Engineer: The target is a Pseudomonas antirestriction protein, possibly one domain of it: MSCVFRSFGRYSVTIEQYAQNVMRESCAAYSGGLWDYYELSNAGFYMVPTGADTYQVSRSNYFEGELSAEAVGIMVTLAAIMTAWGRYEIDLMGLRYESLIDYAREHAEWPLIRAALD

The starting nanobody, numbered sequentially along its chain, is: QVQLVESGGGLVQPGGSLRLSCAASGFTFRFSVMNWYRQVPGQGLEWVTSIGIFGRTNYADSVKGRFTVSRDNPKSTVSLQMNSLKPEDTGVYYCMAQSKIRPDDKHWGQGTQVTVSS

Backbone model:
């Protein structure tokens, strides 16, 4: 049973698709490929693209910056959860959001992750 | 349904201070970018300030250093502290919410009058 299914159940494909869409919209150099999946001890989840060590990110809020693969993965996963939370309005999305945001706030690249999402 | 209600406007002397408040209901406040606009007599709407979902603030040059925007997500309110007020700050101040999860949704309040006059 996949890591993303443990975290999101029947919403797993939706979360993956939303995260990949955010990545496509945010990084011109992204052309698909494999993702690594991470489960956090606080029940958080995020996914990370494997195609490069860093990515140049451009967002509709005018953010421009270079993020590590892990940081961009956290960013796109948070954005995916926010979108799913707005669409489905279920407690699970809120729980996954809060767990991942707690982890993200302690990340060295949090100022960049926050700016990209703001 | 969706409501934004501004308050705190009034008459104040040049150099004085006012604090505006905007109470929100009927939408997901924490995922909305909150904005203040003003209608100055004889002019169109002027953007004054914005506060993002993670608290990043931006200000029009004409108010930078004098105005401070803040948000209280538990109370679903955004506030505008206006210091060192000038006669040219006179106008109707509107709160506007733009959703990050439904970007086409923009919601406006009714406005509150601010008059800076001797």
């Amino acid at each position: 049973m996949s890591c993303v299914f443990r975290s999101f159940g029947r919403y797993s494909v939706t979360i993956e698709q939303y995260a990949q869409n955010v990545m496509r919209e945010s990084c011109a150099a992204y052309s698909g490929g494999l993702w690594d999946y991470y489960e956090l001890s606080n029940a958080g989840f995020y996914m990370v693209p494997t195609g490069a060590d860093t990515y140049q990110v451009s967002r509709s809020n005018y953010f421009e910056g270079e993020l590590s693969a892990e940081a961009v993965g956290i960013m796109v996963t948070l954005a995916a959860i926010m979108t799913a939370w707005g669409r489905y309005e279920i407690d699970l999305m809120g729980l996954r959001y809060e767990s991942l945001i707690d982890y993200a706030r302690e990340h060295a690249e949090w100022p960049l992750i926050r700016a990209a999402l703001d | 349904q969706v409501q934004l209600v501004e308050s705190g406007g009034g008459l104040v002397q040049p150099g004085g201070s006012l604090r505006l408040s905007c109470a929100a209901s009927g939408f997901t406040f924490r995922f909305s970018v909150m904005n203040w606009y003003r209608q100055v007599p004889g002019q169109g709407l002027e953007w004054v300030t914005s506060i993002g979902i993670f608290g990043r603030t931006n200000y029009a040059d004409s108010v930078k250093g004098r105005f401070t925007v803040s948000r209280d997500n538990p109370k679903s309110t955004v506030s505008l502290q206006m210091n060192s007020l000038k006669p040219e700050d006179t106008g109707v101040y509107y709160c506007m919410a733009q959703s990050k999860i439904r970007p086409d949704d923009k919601h406006w309040g009714q406005g509150t009058q601010v008059t800076v006059s001797s």

Analyst: All structures and outcomes here are model predictions, untested by experiment.

Engineer: The first step makes R30→K in the binder's CDR1 and R102→Q in CDR3. The arginines form salt bridges with target E98 and E89, respectively. Is this a worse binder?

Analyst: No, it is predicted to bind better and becomes the incumbent. K30 keeps the bridge to E98. Q102 gives up E89 but rests against target G86 and hydrogen-bonds to its backbone, which may compensate. Neither substitution can take sole credit.

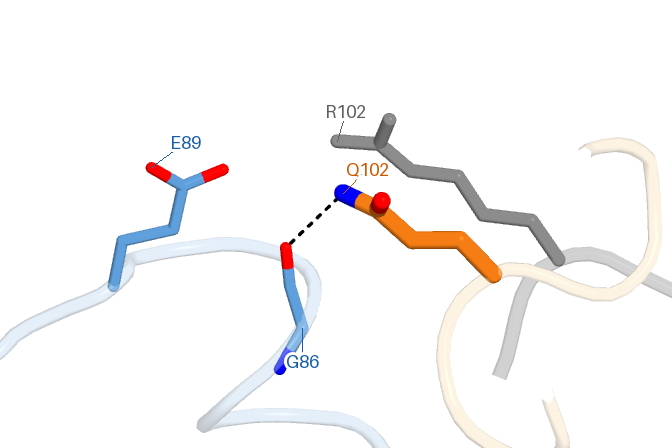
R102→Q beside target G86 and E89, with the old side chain gray, the new one orange and target residues blue. Throughout, dashed lines are the polar contacts of just the one model drawn; the description keeps to bonds found in a majority of the models.

Engineer: Next come F54→D and K100→Y. In CDR2, F54 packs against target I101, W110, R114, L117 and D118, while CDR3's K100 hydrogen-bonds to D118's backbone. Keep or drop?

Analyst: Drop it; predicted binding suffers badly, and no reliable pose emerges. Putting a small, charged aspartate in that largely hydrophobic pocket is probably costly, though Y100 may contribute.

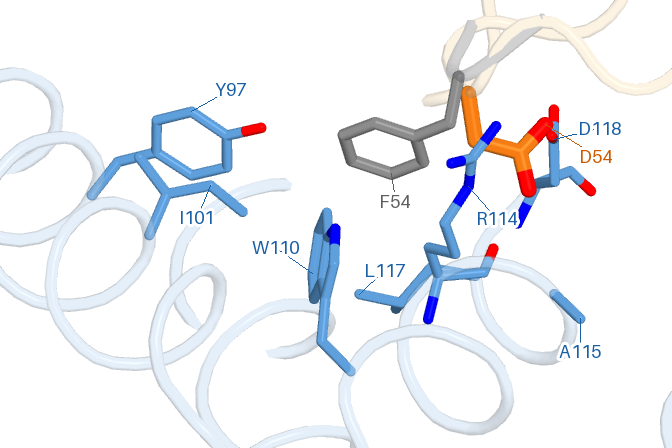
F54→D laid onto the earlier pose, near target I101, W110, R114 and L117.

Engineer: Do R56→K and I101→P damage the interface? Binder R56 lies against target D118 with a backbone hydrogen bond, and binder I101 touches target M82 and G86.

Analyst: Yes, binding is expected to suffer, and the binder's placement is uncertain. Lysine preserves the charge, so I suspect the proline, which restricts CDR3's backbone.

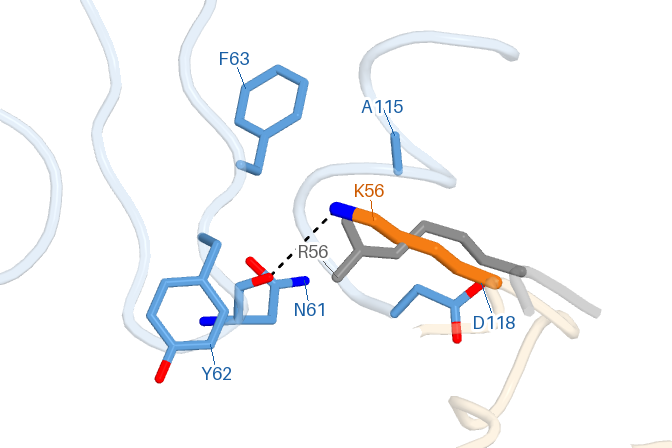
R56→K near target Y62, A115 and D118.

Engineer: Take F31→V with Q102→K. CDR1's F31 packs against target M82, W85 and Y97, and Q102 sits on target G86. Is binding weaker than the incumbent's?

Analyst: No, it is predicted to be stronger, so both carry forward. V31 touches only Y97, but binder T28 and I101 now reach W85. K102 stays on G86 and restores the E89 salt bridge, while binder K100 loses its bond to D118. The smaller valine may let its neighbours settle closer, or the restored charge may matter more.

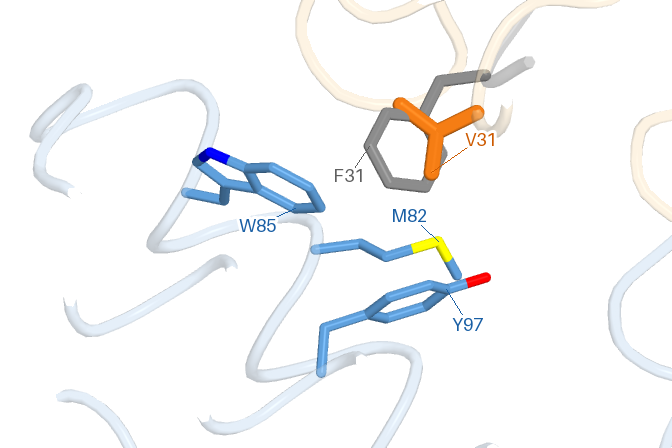
F31→V beside target M82, W85 and Y97.

Engineer: Would you keep F54→Y with K102→R? F54 fills the pocket by target W110, and K102 pairs with target E89.

Analyst: I would drop it; modelled binding falls sharply, with no dependable pose. Arginine at 102 reached E89 in the starting design, so the likelier problem is tyrosine's hydroxyl, which may lack room or a polar partner.

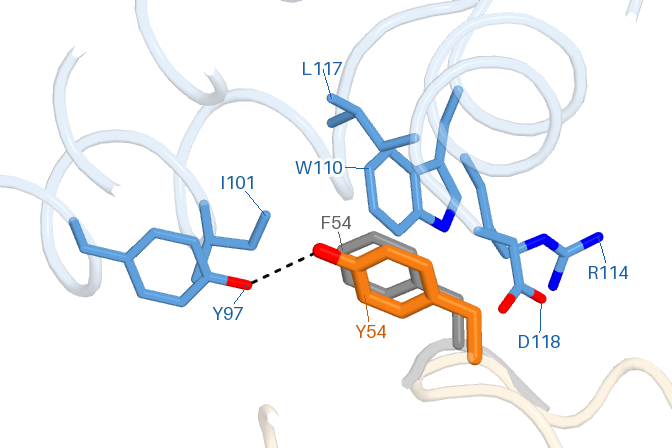
F54→Y among target Y97, I101, W110 and L117.

Engineer: Can you tell me whether T28→Y and F54→K do harm? CDR1's T28 leans on target W85, and F54 lies between target W110 and L117.

Analyst: Yes, predicted binding suffers greatly, and the complex is poorly defined. Lysine would bury a charge near target R114 and lacks the ring's flat surface. The tyrosine's effect can't be separated out.

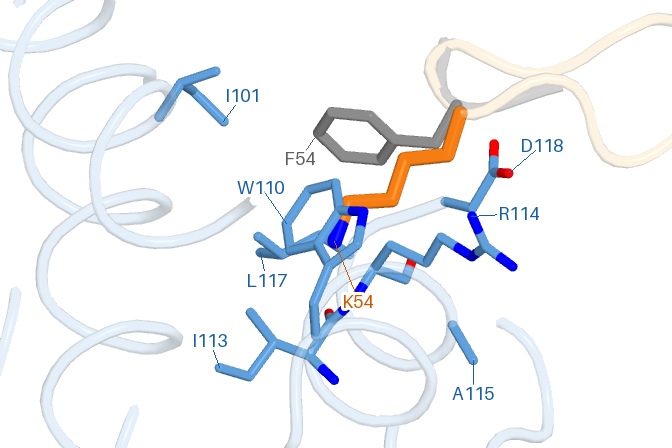
F54→K laid onto the earlier pose, near target W110, R114 and L117.

Engineer: Now R56→N and K100→H. R56 contacts target D118, and K100 hydrogen-bonds to the backbone of target L117. Is this one worse?

Analyst: Yes, far worse by prediction, with no trustworthy placement. Two positive charges disappear near the acidic end of the target chain, and histidine may be too short for lysine's bond. Which matters is unresolved.

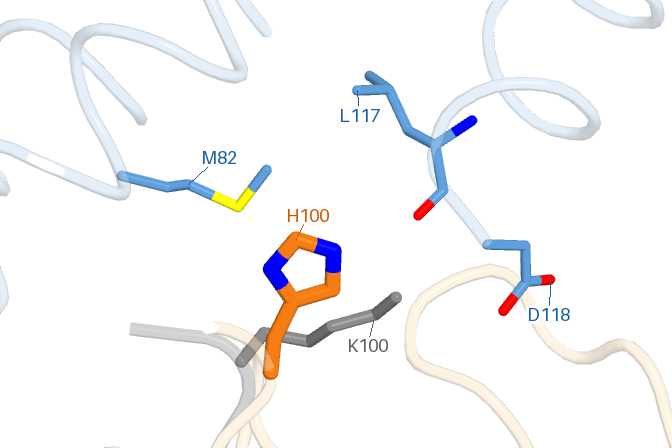
K100→H laid onto the earlier pose, near target M82, L117 and D118.

Engineer: Keep or drop F54→H with I101→V? F54 occupies its pocket, and binder I101 covers target M82, W85 and G86.

Analyst: Drop it; computed binding is much poorer and the pose unsettled. Histidine is smaller and more polar than phenylalanine, and valine is shorter than isoleucine, so both hydrophobic contacts probably weaken.

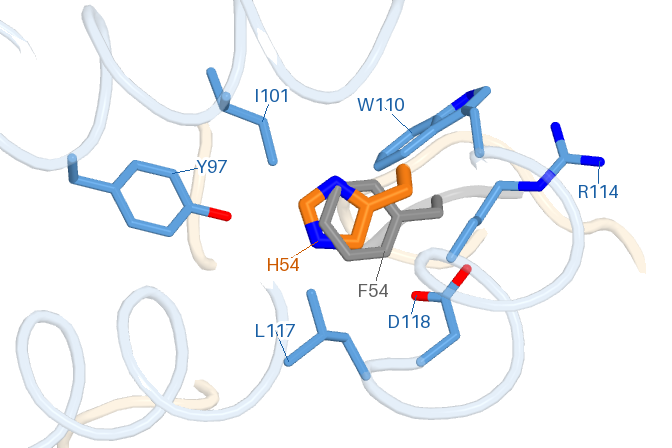
F54→H among target I101, W110, R114 and L117.

Engineer: Does I53→V with I101→P hurt? Binder I53, in CDR2, makes a backbone hydrogen bond to target D118, and binder I101 lies over target M82, W85 and G86.

Analyst: Yes, predicted binding suffers. V53 keeps the bond and adds contact with M82, but P101 has no stable hold on the target, and binder K102 loses E89. Gains elsewhere, including binder K30 on W85, don't compensate. Both steps with this proline fare worse, suggesting that it distorts CDR3.

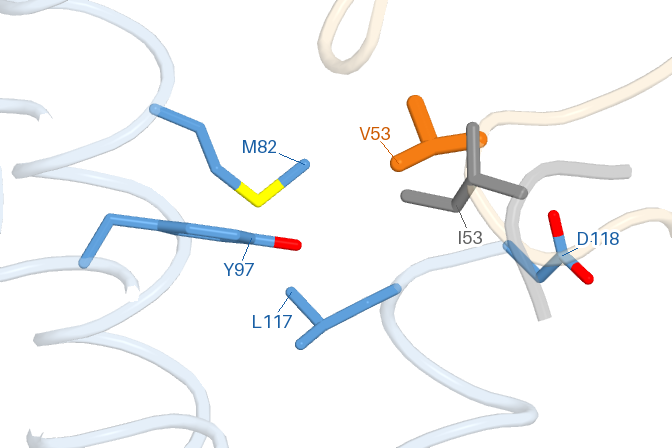
I53→V near target M82, Y97 and D118.

Engineer: What about G52→L and K102→L? CDR2's G52 only grazes target D118, while K102 touches target G86 and bridges to E89. Is this weaker than the incumbent?

Analyst: Yes, it is predicted to be far weaker, without a credible pose. Leucine at 52 may crowd the loop around D118, and at 102 it offers neither a charge nor a side-chain hydrogen bond.

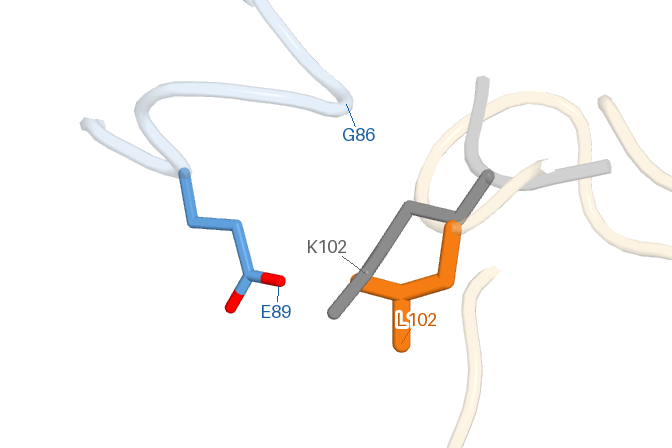
K102→L beside target G86 and E89.

Engineer: Would you keep I53→P with F54→S? Both old residues make backbone hydrogen bonds to target D118, and F54 also fills the pocket.

Analyst: No, expected binding drops steeply, and the binder finds no convincing position. Proline has no backbone NH to donate, and serine would leave the pocket mostly empty. Either could explain it.

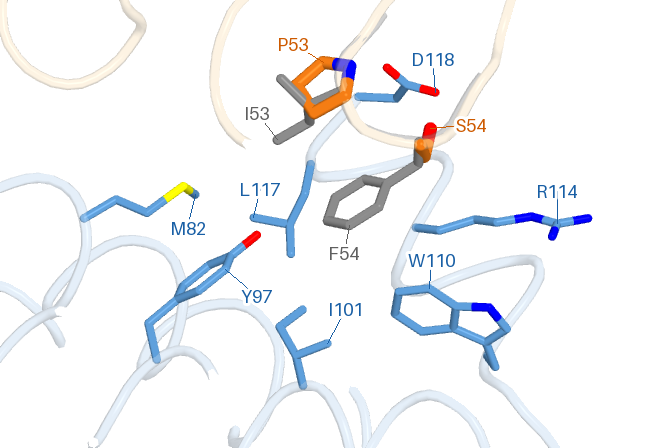
I53→P and F54→S laid onto the earlier pose, near target W110, L117 and D118.

Engineer: Are F54→Y and R56→F damaging? F54 packs by target W110, and R56 lies along target D118.

Analyst: Yes, modelled binding is far worse, with no clear pose. Tyrosine at 54 has now fared badly with two different partners, which strengthens the case against its hydroxyl. F56 may also be awkward beside an acidic residue.

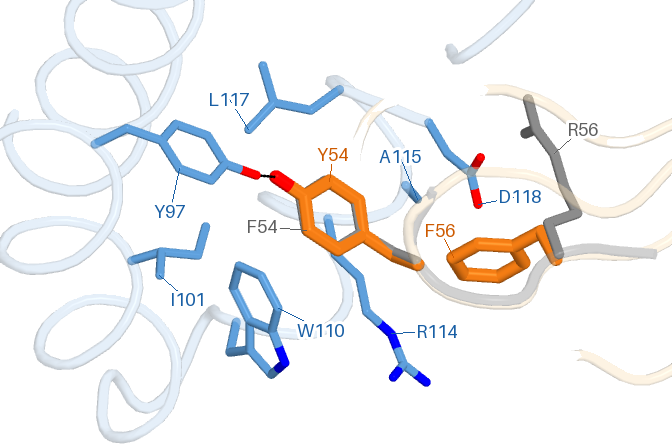
F54→Y and R56→F near target W110, R114, A115 and D118.

Engineer: Consider R56→G with I101→L. R56 packs against target D118 and makes a backbone bond to it; binder I101 touches target M82, W85 and G86. Is this a worse binder?

Analyst: No, it is predicted to bind better and is the new incumbent. G56 keeps the backbone bond, so arginine's charge appears dispensable. L101 holds M82 and W85. Binder F54 gains a backbone bond to target R114, and binder K100 regains D118, though binder G55 loses its bond there. Glycine's flexibility or leucine's shape may improve the seating.

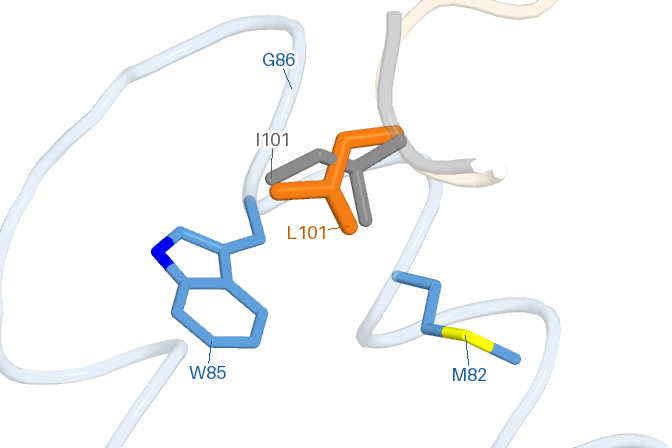
I101→L beside target M82, W85 and G86.

Engineer: Keep or drop L101→F with K102→H? L101 packs against target M82 and W85, and K102 touches target G86 and pairs with E89.

Analyst: Drop it; predicted binding suffers heavily. F101 keeps both contacts and adds G86, but H102 scarcely reaches G86 or E89. Binder V31 loses target Y97, K100 loses M82, and F54 loses its bond to R114. The bulkier ring may displace the binder, while histidine probably anchors it poorly.

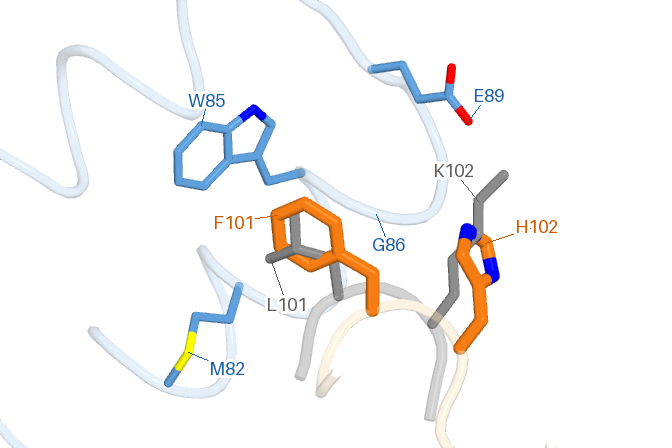
L101→F and K102→H near target M82, W85, G86 and E89.

Engineer: Would I53→L and G56→N damage the interface? Both old residues make backbone hydrogen bonds to target D118.

Analyst: Yes, binding is predicted to suffer. L53 and N56 each still bond to D118, but binder F54 loses its own bond there and its packing on target L117, and binder K100 loses target M82. The substitutions seem to shift CDR2, loosening the ring between them.

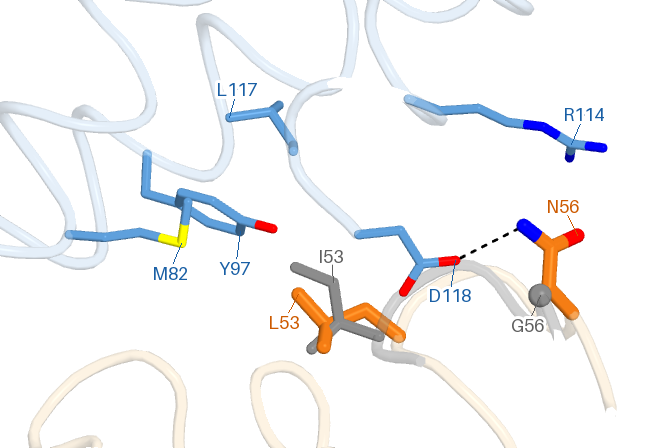
I53→L and G56→N near target M82, L117 and D118.

Engineer: Then K100→R and L101→I. K100 touches target M82 and bonds to the backbones of L117 and D118, while L101 packs against M82 and W85. Is this worse than the incumbent?

Analyst: Yes, the prediction is weaker binding. Binder I101 keeps both contacts, but R100 retains only the L117 bond and approaches target R59, where like charges may repel. Binder F54 also loses its bond to target R114.

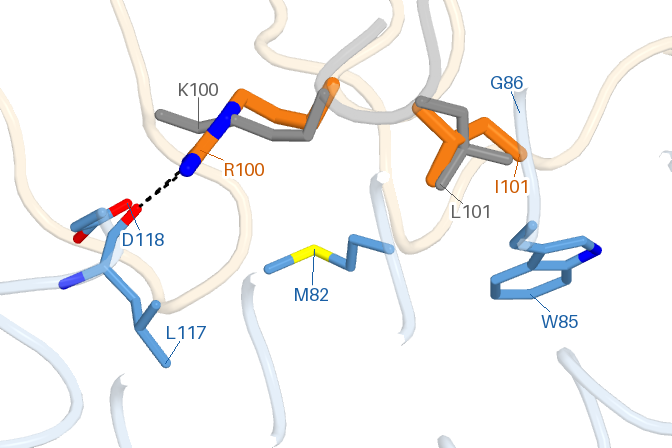
K100→R and L101→I near target M82, W85, L117 and D118.

Engineer: Which design comes out best?

Analyst: The incumbent, carrying R30→K, F31→V, R56→G, I101→L and R102→K. It is predicted to bind far better than the start, with moderate confidence in its interface.

Its sequence is: QVQLVESGGGLVQPGGSLRLSCAASGFTFKVSVMNWYRQVPGQGLEWVTSIGIFGGTNYADSVKGRFTVSRDNPKSTVSLQMNSLKPEDTGVYYCMAQSKLKPDDKHWGQGTQVTVSS

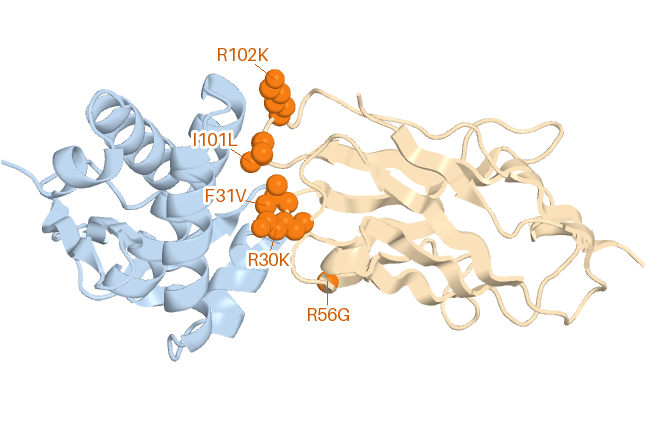
The final complex, with the target pale blue, the binder pale orange and side chains that differ from the start as orange spheres.

Engineer: What does this target want from a binder?

Analyst: The predictions favor phenylalanine at binder position 54, in the pocket formed by target I101, W110, R114 and L117. Every replacement fares far worse, although each comes with a second substitution. Around it, they favor a CDR2 backbone that hydrogen-bonds to target D118, with I53 retained and glycine at 56.

On the target's helical surface, they favor moderately sized side chains: binder L101 on M82 and W85, T28 on W85, and V31 on Y97. Lysines suit the polar sites, with binder K30 pairing with target E98, K102 with E89, and K100 reaching the backbones of L117 and D118.

With the same caution about paired substitutions, the predictions argue against polar or charged groups at binder position 54, proline at 53 or 101, added bulk at 52 or 101, leucine or histidine at 102, and replacing the lysine at 100.